Editing a minibinder against a putative NifX family protein

The binder covered a surface made of a loop, a stretch of β-strand and a short helical segment on its target, a putative Fe-Mo cluster-binding NifX family protein from Seleniivibrio. The design was an 82-residue minibinder, and each mutant was compared with the template, meaning the leading design at that point. All structures and changes in binding described here came from computational prediction, and none was measured.

Target sequence: MKLCFPVDAFQGMKSVITHHFGAAPCFITYETDTNEAGLIYAQDLQTSGSCNPSIELANQGVEVVITGGIGPGALHKLMDHGVHVFQAKDGIVENDLENYRKGCLSVYGYDQGKCDCNG

Starting binder: SLEIIARLEEEIKKRLLEEKGYEVKEIRAIKSNDPNVYWFAARLEKNGRTYYGAQEVERKGGKFIFQFYELSSEYAFYALLQ

In the starting model, the binder's fourth strand ran alongside target A37 to L39. Binder W39 and Y69 lay against the target loop spanning F10 to K14, while the binder's second helix and the loop before it met target Y41, Q43 and D44.

1. S73R/Y75L was predicted to bind much more weakly. In the binder's loop, R73 replaced the serine's hydrogen bond to target D44 with a salt bridge, and in the helix, L75 gave up the tyrosine's contact with target Q43. Binder S72 also lost its hydrogen bond to the backbone of target Y41. The long arginine may have unsettled the loop, although the two edits could not be separated.

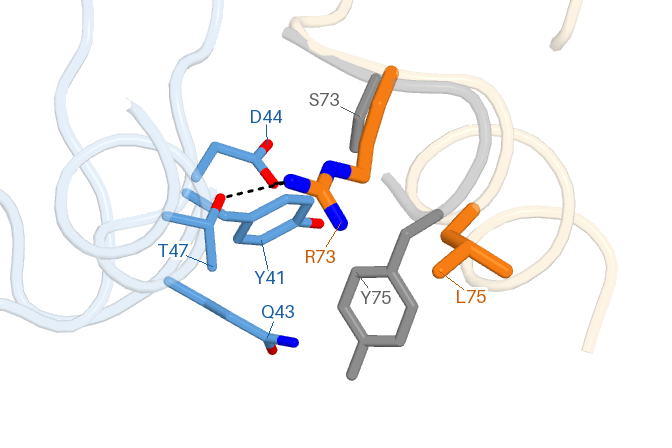
S73R/Y75L near target Y41, Q43 and D44, with old side chains in gray, new ones in orange and target residues in blue. The close-ups each come from a single predicted structure, whose polar contacts are dashed; some don't hold up in repeat predictions, and the text doesn't count them.

2. With L80Y, the model predicted weaker binding. This leucine in the second helix had only grazed target F10 and Y41, whereas the tyrosine rested against F10. The added contact did not explain the loss; perhaps the rigid ring and its hydroxyl fitted the space less comfortably.

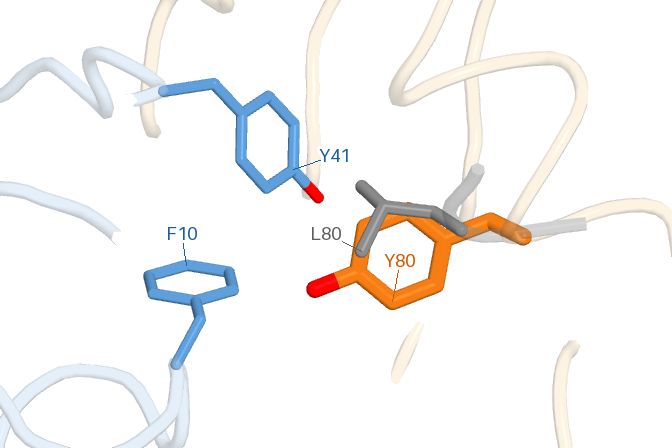
L80Y beside target F10 and Y41.

3. Q67M left predicted binding essentially unchanged. On the fourth strand, the glutamine's hydrogen bond to the backbone of target N35 gave way to a nonpolar contact with target M13. Either interaction seemed to serve, and the template was kept.

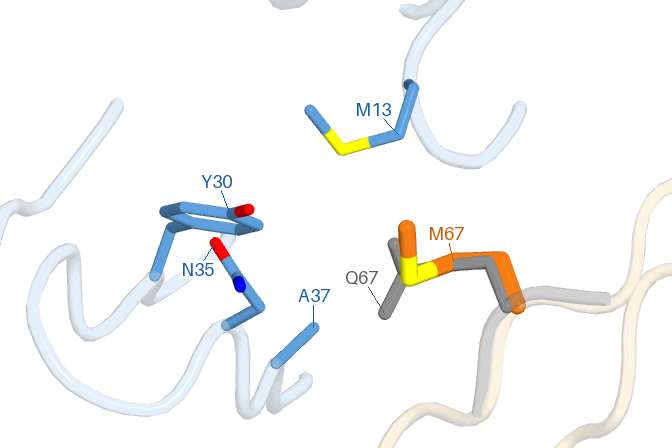
Q67M among target M13, Y30, N35 and A37.

4. The E58A/L71G mutant was predicted to bind more weakly. Alanine on the third strand removed a salt bridge to target K14, and glycine on the fourth removed most of the contact with target L39. Glycine also tends to destabilize a strand. Either edit could have been responsible, and a new salt bridge from binder K20 to target E36 did not rescue the mutant.

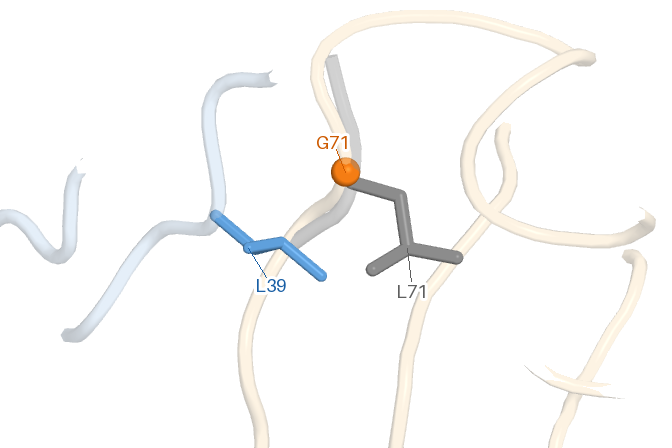
The L71G edit next to target L39.

5. For K20A, the prediction was about the same as for the template. The lysine, in the first helix, had only brushed target E36, and the alanine had no lasting contact. Its positive charge apparently contributed little.

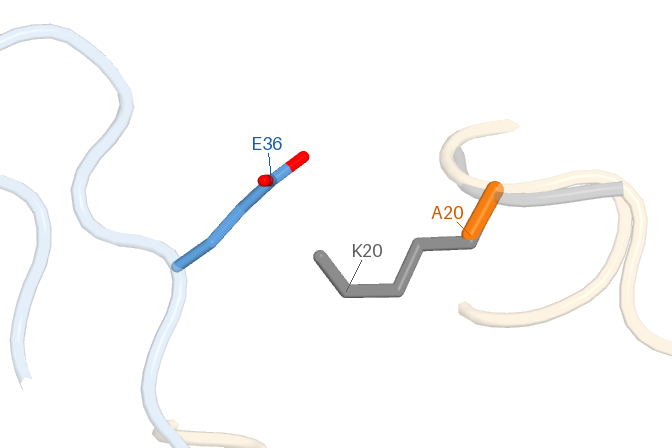
K20A and target E36.

6. K20I/E70P was predicted to bind far more weakly. Like alanine before it, I20 stayed clear of the target. Binder E70, however, had paired through its backbone with target A37 and L39, and P70 kept only the link to L39. Proline has no amide hydrogen to donate, so broken strand pairing was the likelier cause, though K20I was not tested alone.

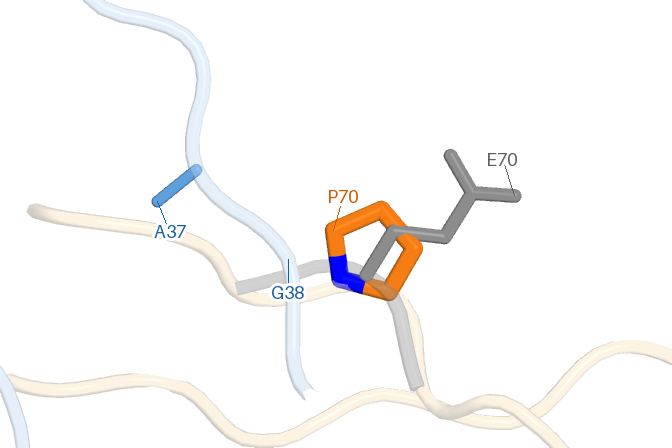
The E70P edit alongside target A37 and G38.

7. E70F/Y75T made no appreciable difference to predicted binding. F70 preserved the backbone pairing and leaned against target E36. In the second helix, T75 no longer reached target Q43 and binder A79 lost touch with target Y41, while small contacts appeared around target G12, M13 and I28. Either the tyrosine was dispensable or these gains offset its removal.

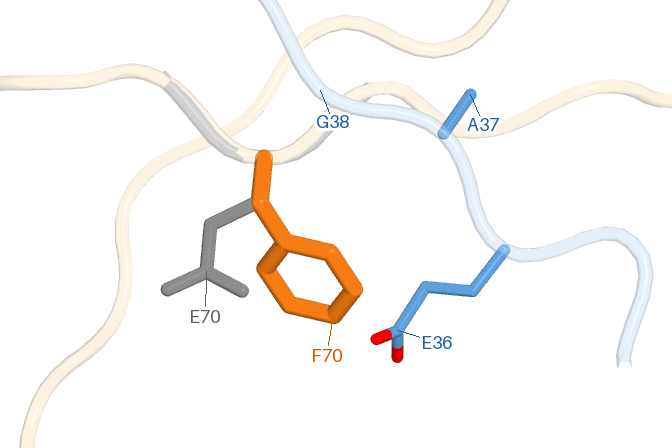
The E70F edit near target E36, A37 and G38.

8. With A54P/S73G, predicted binding was much weaker. P54 moved into contact with target F10, but put a proline in the third strand. G73 lost the hydrogen bond to target D44, and binder S72 again let go of the backbone of target Y41. This echo of the first mutant suggested that S73 helped organize the loop, though a distorted strand could also have explained the result.

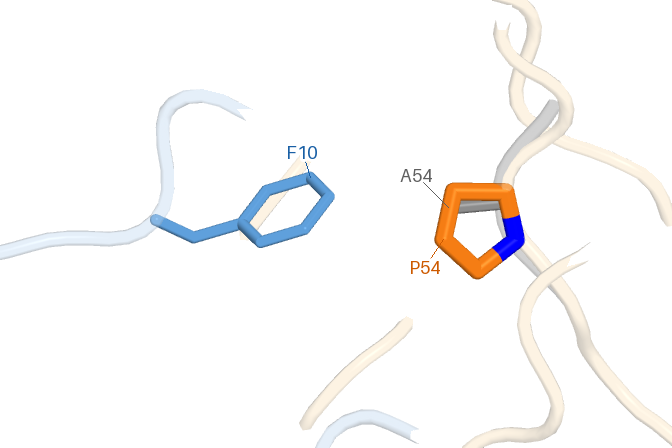
The A54P edit facing target F10.

9. F68L/E70R was predicted to bind about as tightly as the template. Both residues lay on the fourth strand. L68, like the phenylalanine, only skimmed target A37, and R70 kept the backbone hydrogen bonds to target A37 and L39. That even a charge reversal passed here suggested that position 70 worked mainly through its backbone.

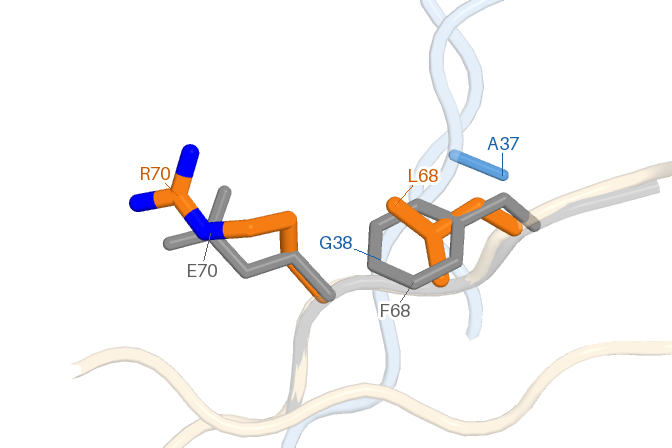
F68L/E70R beside target A37 and G38.

10. E56S/S72D also left predicted binding much as it was. E56, on the third strand, had been at the fringe of the target loop, and the serine fell short of it. D72 kept the backbone pairing with target L39 but lost the serine's other contacts and brought a negative charge close to target D44. The contacts did not explain why this was tolerated.

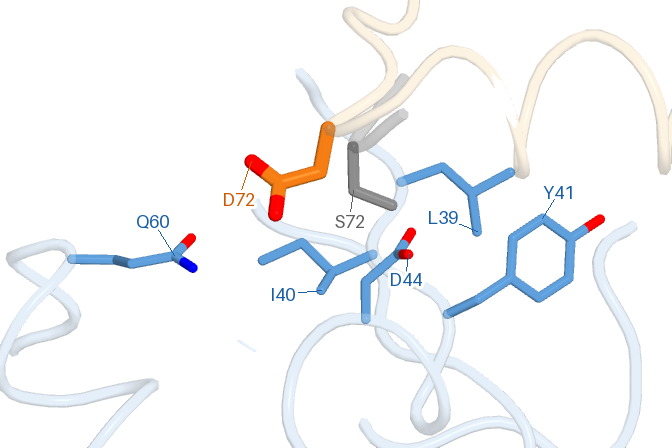
The S72D edit near target L39, I40, Y41 and D44.

11. E70F on its own was predicted to bind much like the template. The backbone again paired with target A37 and L39, and this time the ring found no steady partner. Binder E56 and Q67 edged closer to target G12 and M13 without evident benefit. The seventh mutant's neutrality was therefore unlikely to reflect a gain from F70 hiding a loss from T75.

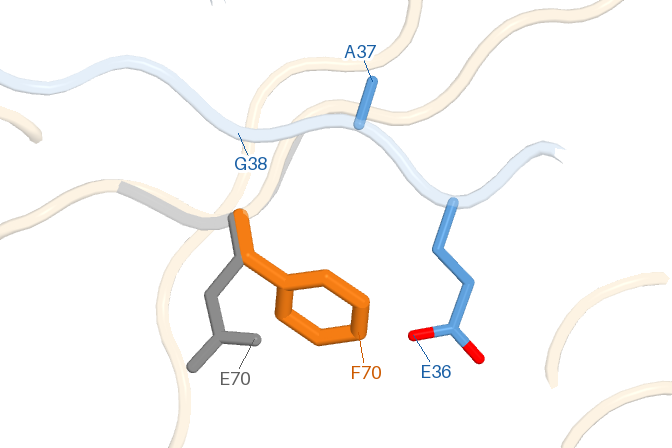
E70F with target E36, A37 and G38.

12. For E56M/Y69A, the model predicted far weaker binding. Binder Y69 had spanned target F10, G12, M13, A37 and G38 and hydrogen-bonded to the backbone of M13. Alanine reached only A37 and G38, and binder Q67 lost its bond to target N35. M56 made no lasting contact. Removing the ring that bridged the target's loop and strand probably did most of the damage, although the methionine could have contributed.

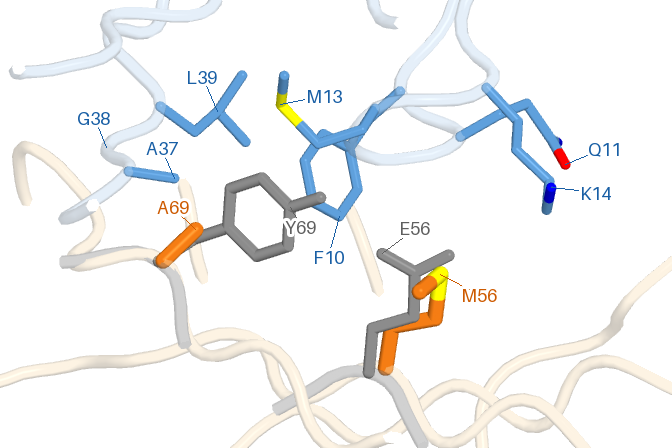
E56M/Y69A amid target F10, M13, K14, A37 and G38.

13. I12T was predicted to bind more tightly, and it became the template. Neither isoleucine nor threonine at this position in the first helix had a steady contact with the target. Elsewhere, binder E56 settled against target G12 and Q67 against target M13, but the same contacts had appeared with E70F to no advantage. The gain was thus unexplained by contacts, and may have come from a subtle adjustment of the binder's fold.

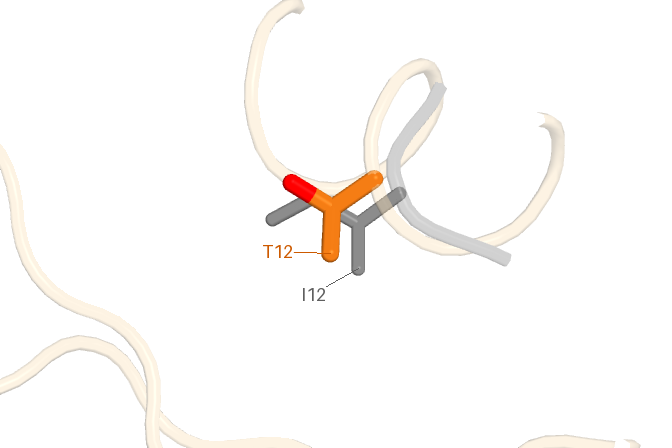
I12T, with no target residue close enough to be drawn.

14. E56R, made on the new template, was predicted to bind more weakly. Here the glutamate lay against target G12 and M13 and hydrogen-bonded to the backbone of M13. Arginine merely brushed target Q11 and K14, and binder E58 lost its salt bridge to K14. Since serine had been tolerated in an earlier mutant, the trouble may have been a long, positive side chain near that lysine more than the missing glutamate.

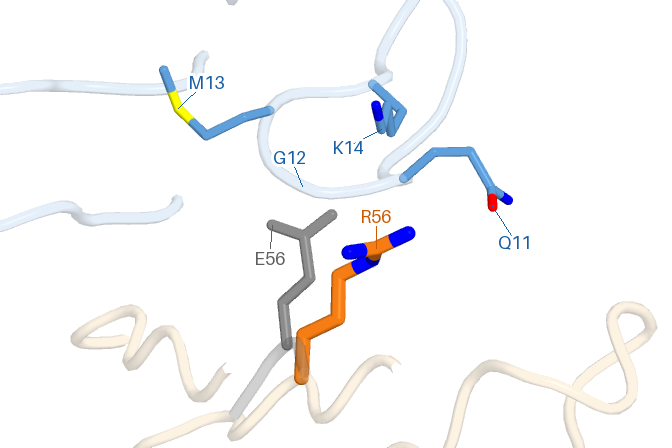
E56R beside target Q11, G12, M13 and K14.

15. Predicted binding was far weaker for E56Y/E70P. Y56 lay across target F10, Q11 and G12 and hydrogen-bonded to the backbone of Q11, while binder W39 lost its contacts with Q11 and G12. P70 once more failed to pair with target A37. The repeated loss pointed to the proline, though crowding by the tyrosine may have added to it.

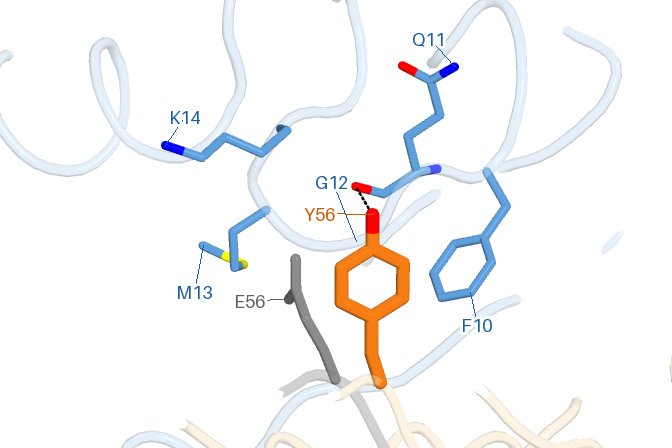
The E56Y edit against the target loop from F10 to K14.

16. Y69F/E70R was predicted to bind much more weakly. The model could not place this mutant reliably, so its contacts could not be read. Phenylalanine lacked the hydroxyl that could bond to the backbone of target M13, and arginine reversed the charge next door on the fourth strand. R70 had been tolerated in another setting, but neither edit could be assigned the blame.

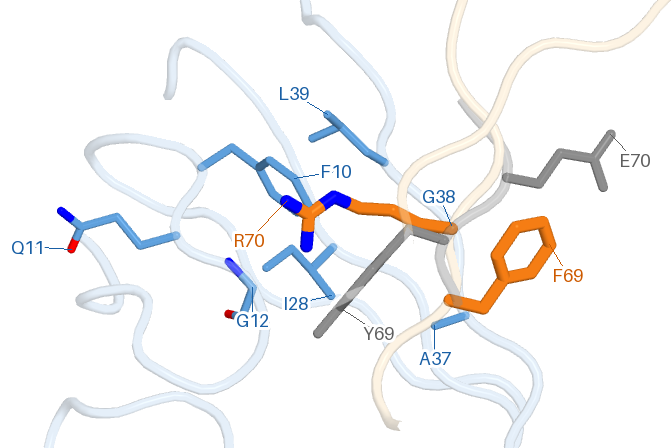
Y69F/E70R laid onto the template's pose, near target F10, G12, I28, A37 and G38.

17. With F68A/L80E, the prediction was again for far weaker binding, and no dependable binding arrangement emerged. In the template, binder L80 rested on target F10, an unpromising neighbor for a carboxylate. F68 had little to do with the target, but cutting it to alanine may have removed support within the binder. Both explanations remained conjecture.

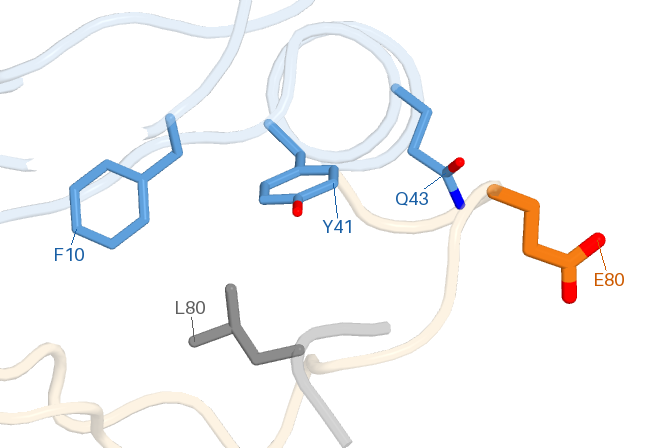
The L80E edit laid onto the template's pose, near target F10, Y41 and Q43.

18. W39L/Y69F was predicted to bind more tightly, and it took over as the template, carrying I12T with it. On the binder's second strand, the tryptophan had covered target F10, Q11 and G12, whereas leucine touched only Q11. Binder K31 and N33 now formed backbone hydrogen bonds to Q11, suggesting that the smaller side chain let their loop approach. F69 gave up the hydrogen bond to target M13 but kept the ring's other contacts and added target I28. Binder S72 lost a hydrogen bond to target L39, though their backbones stayed paired.

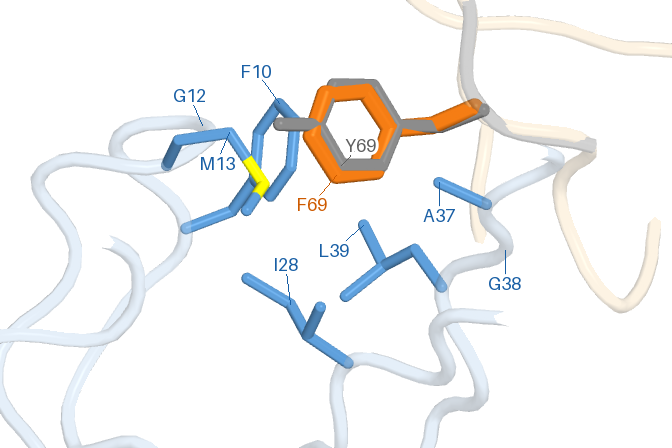
The Y69F edit among target F10, G12, M13, I28, A37 and G38.

19. F69Y produced no clear change in predicted binding, so the template stood. The restored tyrosine regained the hydrogen bond to the backbone of target M13 but no longer nestled against M13 and I28. With the two rings about equivalent in this setting, W39L was the likely source of the preceding gain.

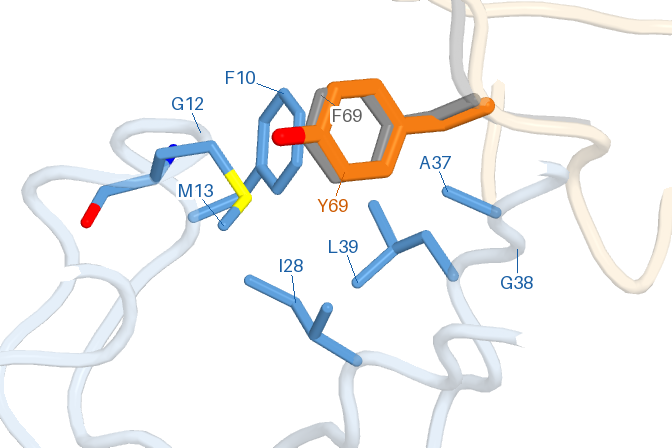
F69Y among target F10, G12, M13, I28, A37 and G38.

The best design overall was I12T/W39L/Y69F. Its interface was modelled with confidence, and it was predicted to bind much more tightly than the starting binder.

Final binder: SLEIIARLEEETKKRLLEEKGYEVKEIRAIKSNDPNVYLFAARLEKNGRTYYGAQEVERKGGKFIFQFFELSSEYAFYALLQ

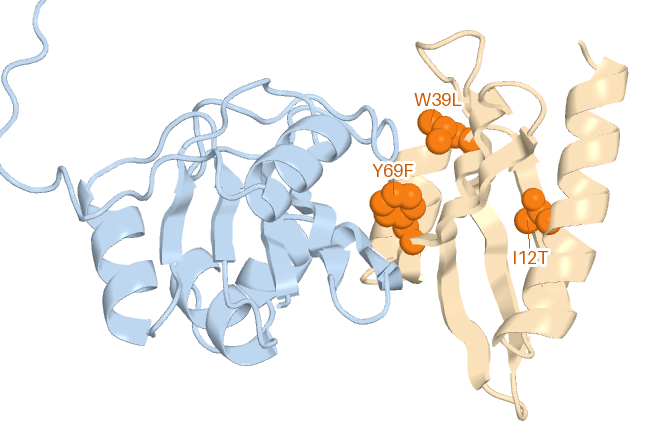
The final complex, with the target in pale blue, the binder in pale orange and the side chains that differ from the start as orange spheres.

The predictions favored a binder that paired a strand with target A37 and L39, using the backbones of positions 70 and 72, and that set an aromatic ring at 69 between this target strand and the F10 to M13 loop. Phenylalanine and tyrosine both served at 69 once leucine was at binder position 39. That leucine was preferred to tryptophan, apparently because it let binder K31 and N33 reach target Q11. Position 70 accepted glutamate or phenylalanine, with mixed results for arginine. Threonine was favored at 12, away from the interface.

Around this core, the favored design kept glutamates at 56 and 58 near target M13 and K14, leucine at 71 against target L39, serine at 73 for target D44, and leucine at 80 against target F10 and Y41. Support for 58, 71 and 73 came only from paired edits, while 20, 67, 72 and 75 tolerated some change. The predictions argued directly against arginine at 56 and tyrosine at 80. Through paired edits, they also argued against proline in the binder's strands, especially at 70, against alanine at 69, and against replacing S73 with arginine or glycine.